Designing an antibody against Exosporium protein C

The target is Exosporium protein C from Bacillales, or possibly one domain of it: MATLVTGPIENNISGGSRPTQQVSIQIVNSDPTNTSTVLIQGYVLNRTRALYVLQSVSLNPGQVFSQMYFADLNGFEFVFTTSGTAANSTEVSVWGKSSSGQLVTAHRIVLHELTTTAT

The starting antibody Fv, numbered sequentially along each chain, is: VH: QVQLVQSGAEVRKPGASVTVSCKTSGYITVESNVVWVRQAPGQGLEWMGVIFLFPPGTYFAQKFKGRVTLTRDTSTSTVFMELSSLRSDDTAIYYCARPPSSDDDDYTGNALAFWGQGTLVTVSS VL: DIVMTQSPLSLPVTPGEAASISCRSSQSLLYRDGNNELDWYLQKPGQSPQLLIYLASNRFTGVPHRFSGSGSGTEFTLKISRVEAEDVGVYYCMQSLLTPTFGQGTKVEIK

Structure prediction before any mutation:
Amino acid sequence: MATLVTGPIENNISGGSRPTQQVSIQIVNSDPTNTSTVLIQGYVLNRTRALYVLQSVSLNPGQVFSQMYFADLNGFEFVFTTSGTAANSTEVSVWGKSSSGQLVTAHRIVLHELTTTAT
Amino acid sequence: QVQLVQSGAEVRKPGASVTVSCKTSGYITVESNVVWVRQAPGQGLEWMGVIFLFPPGTYFAQKFKGRVTLTRDTSTSTVFMELSSLRSDDTAIYYCARPPSSDDDDYTGNALAFWGQGTLVTVSS
Amino acid sequence: DIVMTQSPLSLPVTPGEAASISCRSSQSLLYRDGNNELDWYLQKPGQSPQLLIYLASNRFTGVPHRFSGSGSGTEFTLKISRVEAEDVGVYYCMQSLLTPTFGQGTKVEIK
């Protein structure tokens, strides 16, 4: 079981809009034979840390999961908890997207950032 | 004040479906969610699932996945829980509950500060 | 899923005495912000559950000061410094770090 966190992502209005309007979540199970499960938790950060996304996805060997979530928020955080036999072969990335669909470079989180591993 | 008002008691036969409503108050925000909890006679509390009111989304405990559907009607501020393929062990009191939103005076993290009165669902042949 | 284990399951008390209820989780409930995602509820006979303690140690609005919560990680305790007749009922812990789960409940009754 492993936990990847983005940590708090600041996304206040700049130049008339929030830089990130949606987040793109990418998950891949690279294990050749085993499955994994990822619990996805999204939080809005507005005085409190309030859950607004809760989803579980099971990934077969080699399977890819892709999902967009609403992120037009002053602050947000995503937490990914991987479990199952292929947990250590399951990678997650988070990509901020603008209203035009452009990547928001500052809001890119890859596997080796802010990871807390439970063993 | 925040109030959660549930529909009245229901009796169903095994194999049927039941729908319980929960009328909510207050605004819909990204923080608004409604949780469903049940309690069989003489038993403890069991978390069933959650519906997020804006943006919409649902998630269910594994035990109930495939049998529970959560929906909402924003025009009436009402959430609906439908349980299908009923069995006798689904006889329980069903509660809706929610945490406060950022617009409420109370902060409790994700703790369930507000509860409906409960709805008894009886499944008997 | 995170398993929550309460003890004792039944707790007869004499009015005016202290009471202590334990809750243990199968994994740490401590989040990186320093909060433990553990709450306590009381269900009085014939009533809906009511929130007592949130984030392990914070009393909800209107909860008497005789109730206190403590603990961190995997071990949590609810204490009632002087039990009153109105405190009878079943006490539940719940974690919300992952998919929420309740403990089995602790029935507190006056002896």

Every structure and binding outcome described here is a computational prediction rather than a measurement.

1. Problem: Heavy Y59, in CDR-H2, rests against target L39, L54, Q55 and S56. Indicate whether heavy Y59->R raises, lowers or preserves predicted binding. Solution: It lowers it, so the starting design remains the parent sequence. The arginine lies against target L51 and L54 and loses the other partners. A flexible, charged side chain probably covers this uncharged patch less well than a flat ring.

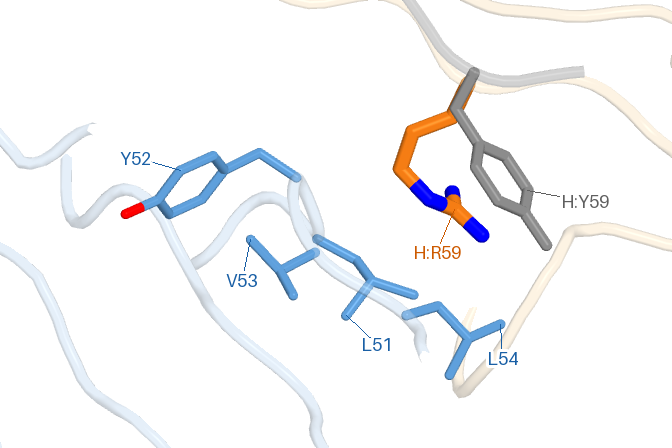
Heavy Y59->R near target L51, Y52, V53 and L54, with the old binder laid onto the new pose, the old side chain gray, the new one orange and target residues blue. Dashes in these pictures mark polar contacts in a single prediction; the text counts only contacts that most of the models share.

2. Problem: Heavy S102, in CDR-H3, hydrogen-bonds to target N46. Does heavy S102->K, together with heavy Y59->R, bring stronger predicted binding than the parent sequence? Solution: No, predicted binding weakens sharply, and both swaps are dropped. The variant cannot be placed reliably on the target. Since Y59->R alone costs less, the lysine probably adds to the damage, perhaps by bringing positive charge near target R47.

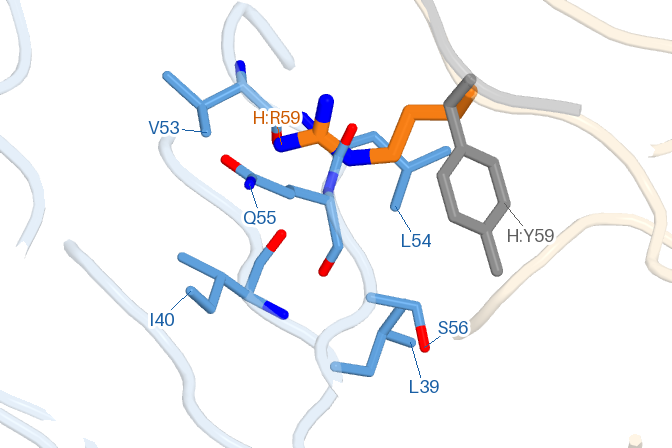
Heavy Y59->R near target L39, L54, Q55 and S56, with the variant laid onto the earlier design's pose.

3. Problem: Light Y31, in CDR-L1, lies against target R49, E77 and V79 and hydrogen-bonds to R49 and E77. Light S96, in CDR-L3, has no consistent partner. Compare the light Y31->I, S96->T variant with the parent sequence: which is predicted to bind more tightly? Solution: The variant, which becomes the parent sequence. Light I31 only grazes target R49, and light T96 only grazes target Q41. These contacts do not explain the gain, and this trial cannot separate the two swaps.

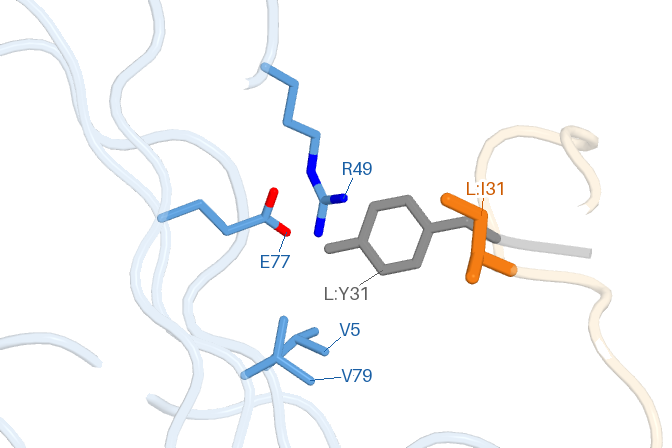
Light Y31->I near target V5, R49, E77 and V79.

4. Problem: Heavy F52, in CDR-H2, sits on the target strand formed by L51, Y52, V53 and L54. Indicate whether heavy F52->I raises, lowers or preserves predicted binding. Solution: It lowers it greatly, and F52 stays. No dependable bound arrangement emerges. Isoleucine is also hydrophobic, but its shorter, branched shape probably cannot cover the strand as the ring does.

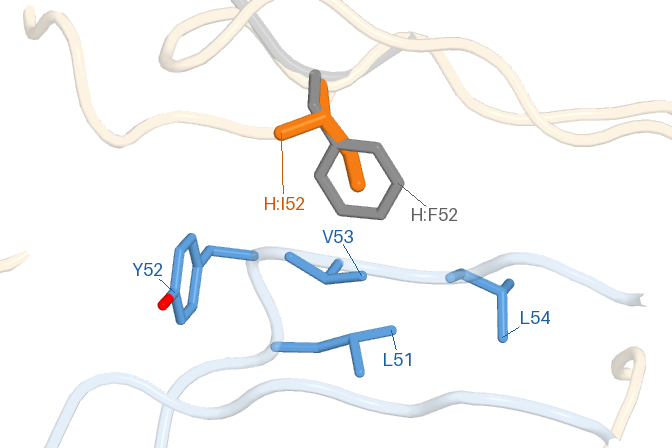
Heavy F52->I near target L51 to L54, with the variant laid onto the earlier design's pose.

5. Problem: Heavy F52->Y keeps the ring that meets target L51 to L54 and adds a hydroxyl. Does it strengthen predicted binding? Solution: No, predicted binding is far weaker, and the swap is discarded. Again the antibody's position is uncertain. Aromatic character is apparently not enough, and the hydroxyl may lack room or a hydrogen-bonding partner.

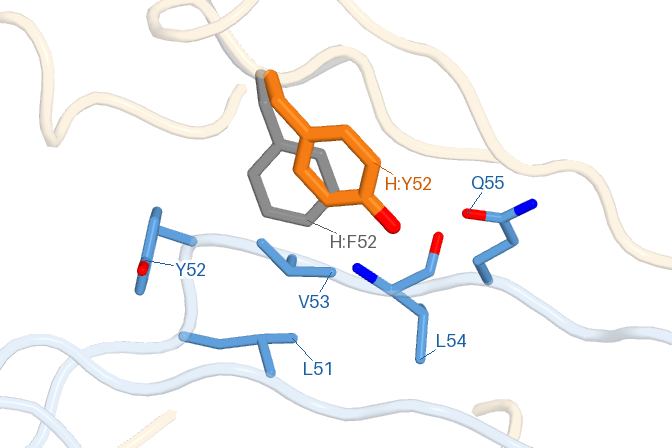
Heavy F52->Y near target L51 to Q55, with the variant laid onto the earlier design's pose.

6. Problem: Heavy G57, in CDR-H2, makes no lasting contact with the target. Compare the heavy G57->S variant with the parent sequence: which is predicted to bind more tightly? Solution: The G57->S variant, and it is carried forward. The serine has no regular target partner either, so contacts offer no explanation. Being less flexible than glycine, it may steady the loop that carries heavy F52 and Y59.

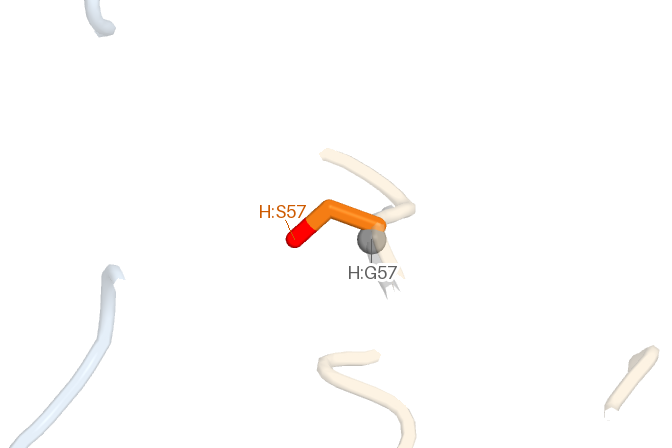
Heavy G57->S, with no target residue close enough to be drawn.

7. Problem: Heavy V30, in CDR-H1, nestles among target V44, Y52, F70 and L73. Indicate whether heavy V30->L raises, lowers or preserves predicted binding. Solution: It lowers it by a wide margin, so V30 is kept. The leucine reaches only target F70, and heavy N110 loses a hydrogen bond to the backbone of target R49. The longer side chain probably overfills this hydrophobic site and shifts the antibody.

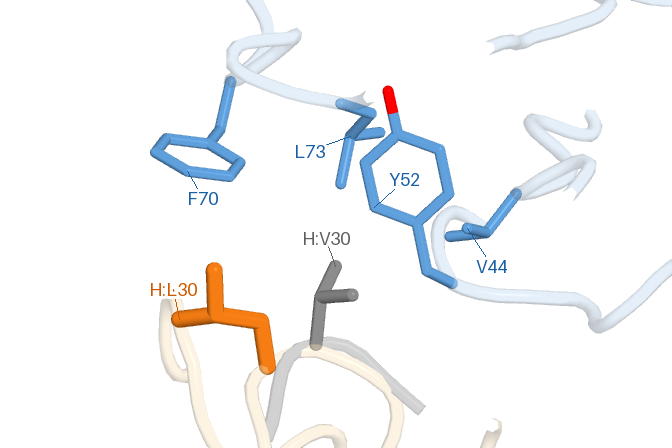
Heavy V30->L near target V44, Y52, F70 and L73.

8. Problem: Heavy V30->H alters that same site, while light L97->Y changes a CDR-L3 residue whose backbone hydrogen-bonds to target Q41. Does the pair bring stronger predicted binding? Solution: No, predicted binding falls steeply, and neither swap is kept. Light Y97 retains the backbone bond and light I31 settles against target R49, but heavy H30 touches only target F70. The resemblance to V30->L suggests crowding again, although neither swap is tested alone.

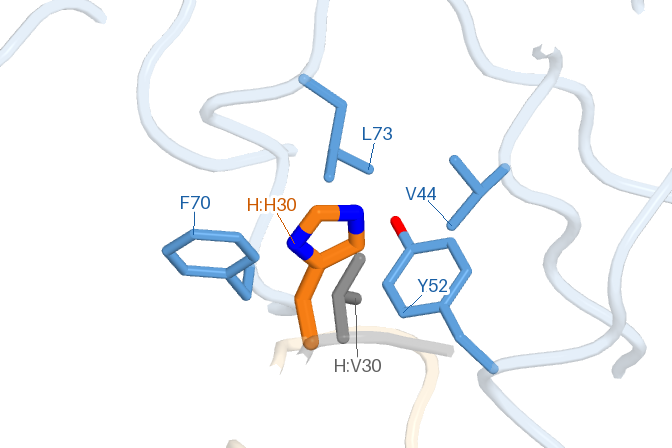
Heavy V30->H near target V44, Y52, F70 and L73.

9. Problem: Light I31 only brushes target R49, and light I31->Y restores the starting residue. Which is predicted to bind more tightly, this variant or the parent sequence? Solution: The variant, which takes over as the parent sequence. The tyrosine lies against target R49, E77 and V79 and hydrogen-bonds to E77. A ring with a polar tip seems well suited to this mix of charged and hydrophobic residues. In hindsight, light S96->T probably supplies the gain in trial 3.

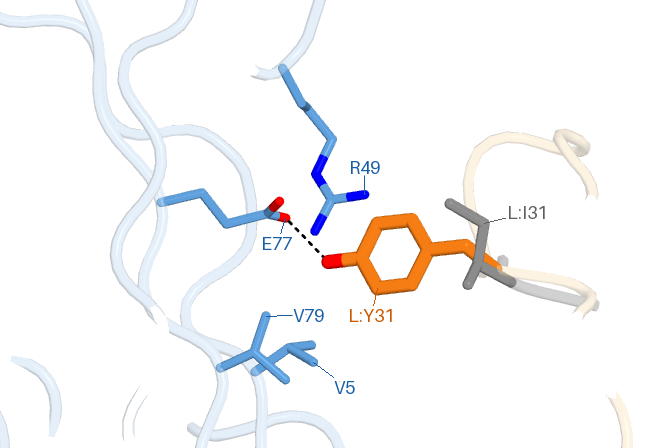
Light I31->Y near target V5, R49, E77 and V79.

10. Problem: Heavy F52->R puts a charged side chain where the ring meets target L51 to L54. Indicate whether it raises, lowers or preserves predicted binding. Solution: It lowers it drastically, and the parent sequence stands. The prediction settles on no trustworthy placement. This largely hydrophobic strand probably offers nothing to offset the cost of burying a charge.

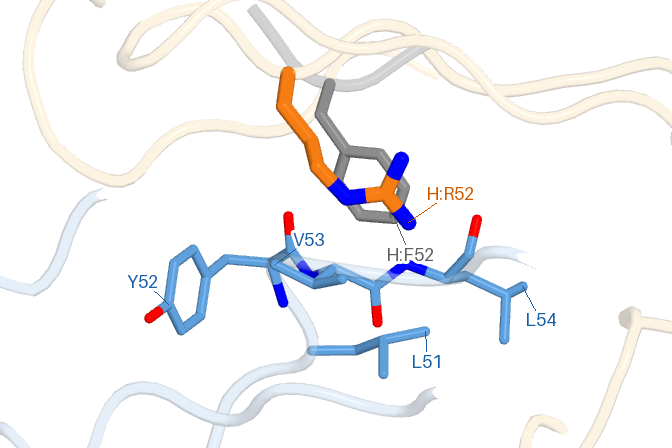
Heavy F52->R near target L51, Y52, V53 and L54.

11. Problem: Heavy Y59 still spans target L39, L54, Q55 and S56. Does heavy Y59->N bring stronger predicted binding? Solution: No, predicted binding weakens greatly, so Y59 stays. The asparagine touches target L54 and Q55 and hydrogen-bonds to the backbone of S56, but misses L39. Contacts shift elsewhere too: heavy Y107 replaces heavy N110 in bonding to the target R49 backbone, and light Y31 stops packing against target E77. As with arginine, losing the ring's broad coverage is the likely cost.

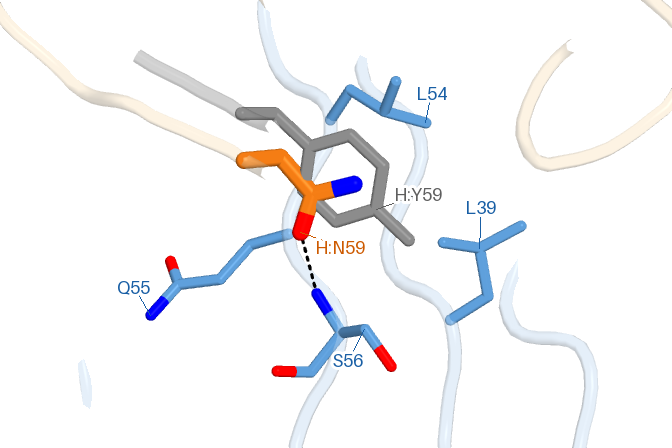
Heavy Y59->N near target L39, L54, Q55 and S56.

12. Problem: Heavy S102 now forms a backbone hydrogen bond with target R47, and light T99, in CDR-L3, skims target L39. Compare the heavy S102->D, light T99->I variant with the parent sequence: which is predicted to bind more tightly? Solution: The parent sequence, so both swaps are dropped. Light I99 rests on target L39, and light R32 gains a salt bridge to target E77. Heavy D102, however, leans on target N46 without the bond to R47. That loss may outweigh the gains, but the swaps cannot be judged separately.

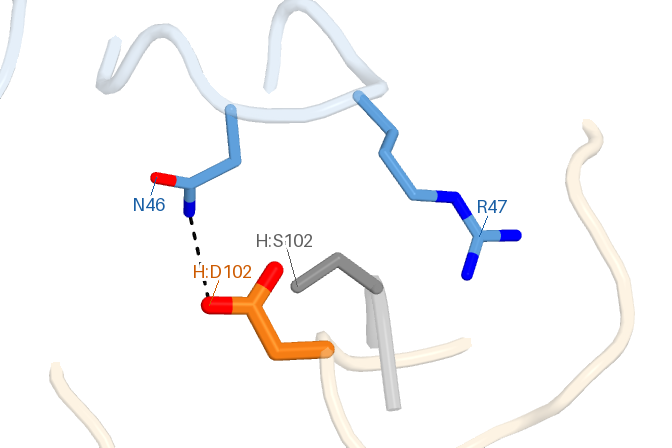
Heavy S102->D near target N46 and R47.

13. Problem: Heavy F52->M offers target L51 to L54 a flexible hydrophobic chain in place of the ring. Indicate whether it raises, lowers or preserves predicted binding. Solution: It lowers it severely, and F52 remains. Methionine touches the same residues, while heavy V30 trades target V44 for F70 and light R32 pairs with target E77. These contacts hardly explain so large a loss. Taken together, the swaps at this position suggest that phenylalanine's rigid, flat, nonpolar shape is what fits.

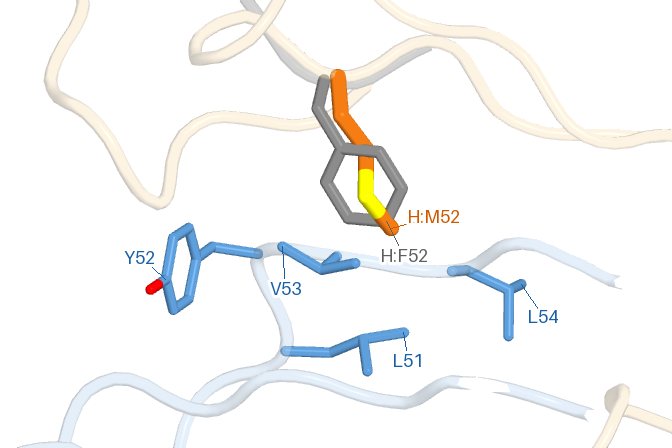
Heavy F52->M near target L51, Y52, V53 and L54.

14. Problem: Light L98 lies against target L39 and T81, and light T99 has only slight contact with L39. Does light L98->T with light T99->L bring stronger predicted binding? Solution: No, predicted binding weakens, and the pair is set aside. T98 merely grazes target L39 and Q41, and L99 grazes target L39 and L54. Heavy V30 and F54 also lose some hydrophobic contacts. The new leucine apparently fails to replace the old one's packing, though neither swap is isolated.

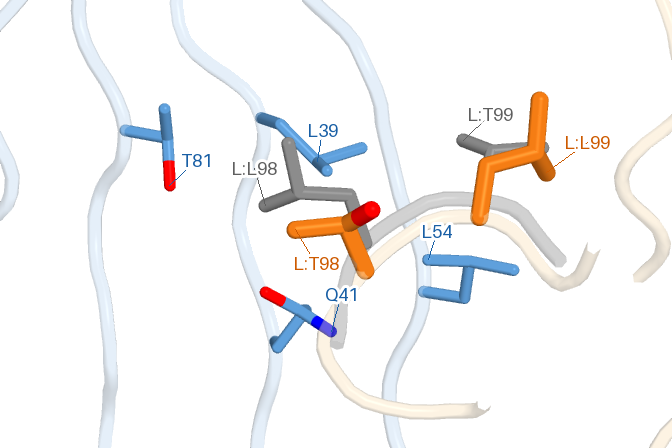
Light L98->T and T99->L near target L39, Q41, L54 and T81.

15. Problem: Light T99->V exchanges a hydroxyl for a methyl group on the residue that skims target L39. Which is predicted to bind more tightly, the variant or the parent sequence? Solution: Neither; they look about equivalent, and T99 is retained. The valine sits more firmly on target L39, but this small added contact seems to matter little.

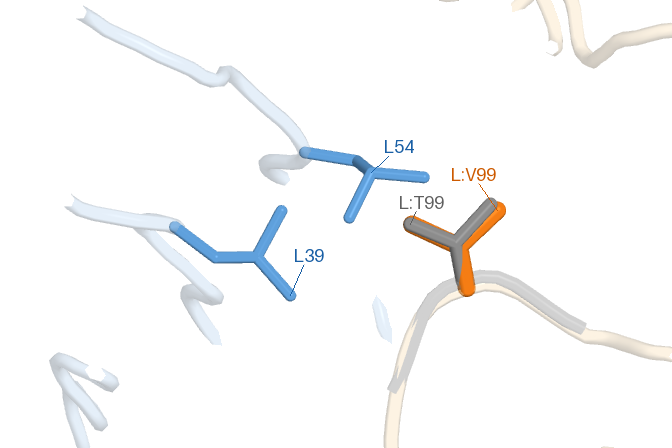
Light T99->V near target L39 and L54.

The best design is the one from trial 9, which differs from the start only by heavy G57->S and light S96->T: VH: QVQLVQSGAEVRKPGASVTVSCKTSGYITVESNVVWVRQAPGQGLEWMGVIFLFPPSTYFAQKFKGRVTLTRDTSTSTVFMELSSLRSDDTAIYYCARPPSSDDDDYTGNALAFWGQGTLVTVSS VL: DIVMTQSPLSLPVTPGEAASISCRSSQSLLYRDGNNELDWYLQKPGQSPQLLIYLASNRFTGVPHRFSGSGSGTEFTLKISRVEAEDVGVYYCMQTLLTPTFGQGTKVEIK

It is predicted to bind far better than the starting design, and its interface is modelled with confidence.

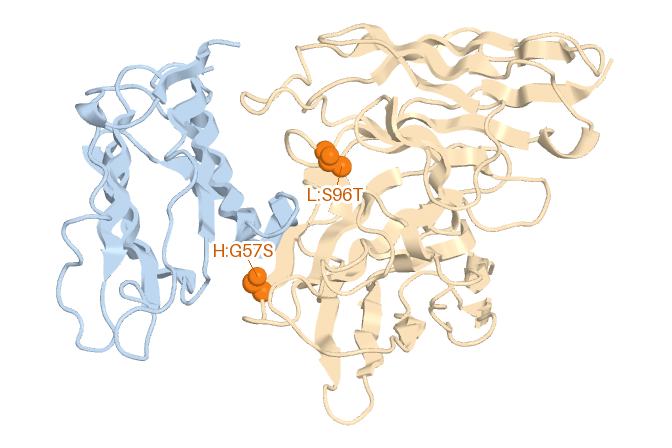
The whole final complex, with the target pale blue, the binder pale orange and side chains that differ from the start shown as orange spheres.

Against this target, the predictions favor close-fitting rings at the main contacts. Phenylalanine at heavy 52 covers target L51 to L54, tyrosine at heavy 59 spans target L39 and L54 to S56, and tyrosine at light 31 meets target R49, E77 and V79. They also favor a compact valine at heavy 30, among target V44, Y52 and L73. Less directly, they support serine at heavy 102 and leucine at light 98. The modelled interface further includes a salt bridge from light E37 to target R49 and hydrogen bonds from heavy N110 to the target's backbone, neither of which is tested by a swap.

The predictions argue against replacing those rings, even with close relatives, against enlarging heavy 30, and more tentatively against charge at heavy 102. For improvement, they favor small changes beside the contact residues: serine at heavy 57 and probably threonine at light 96.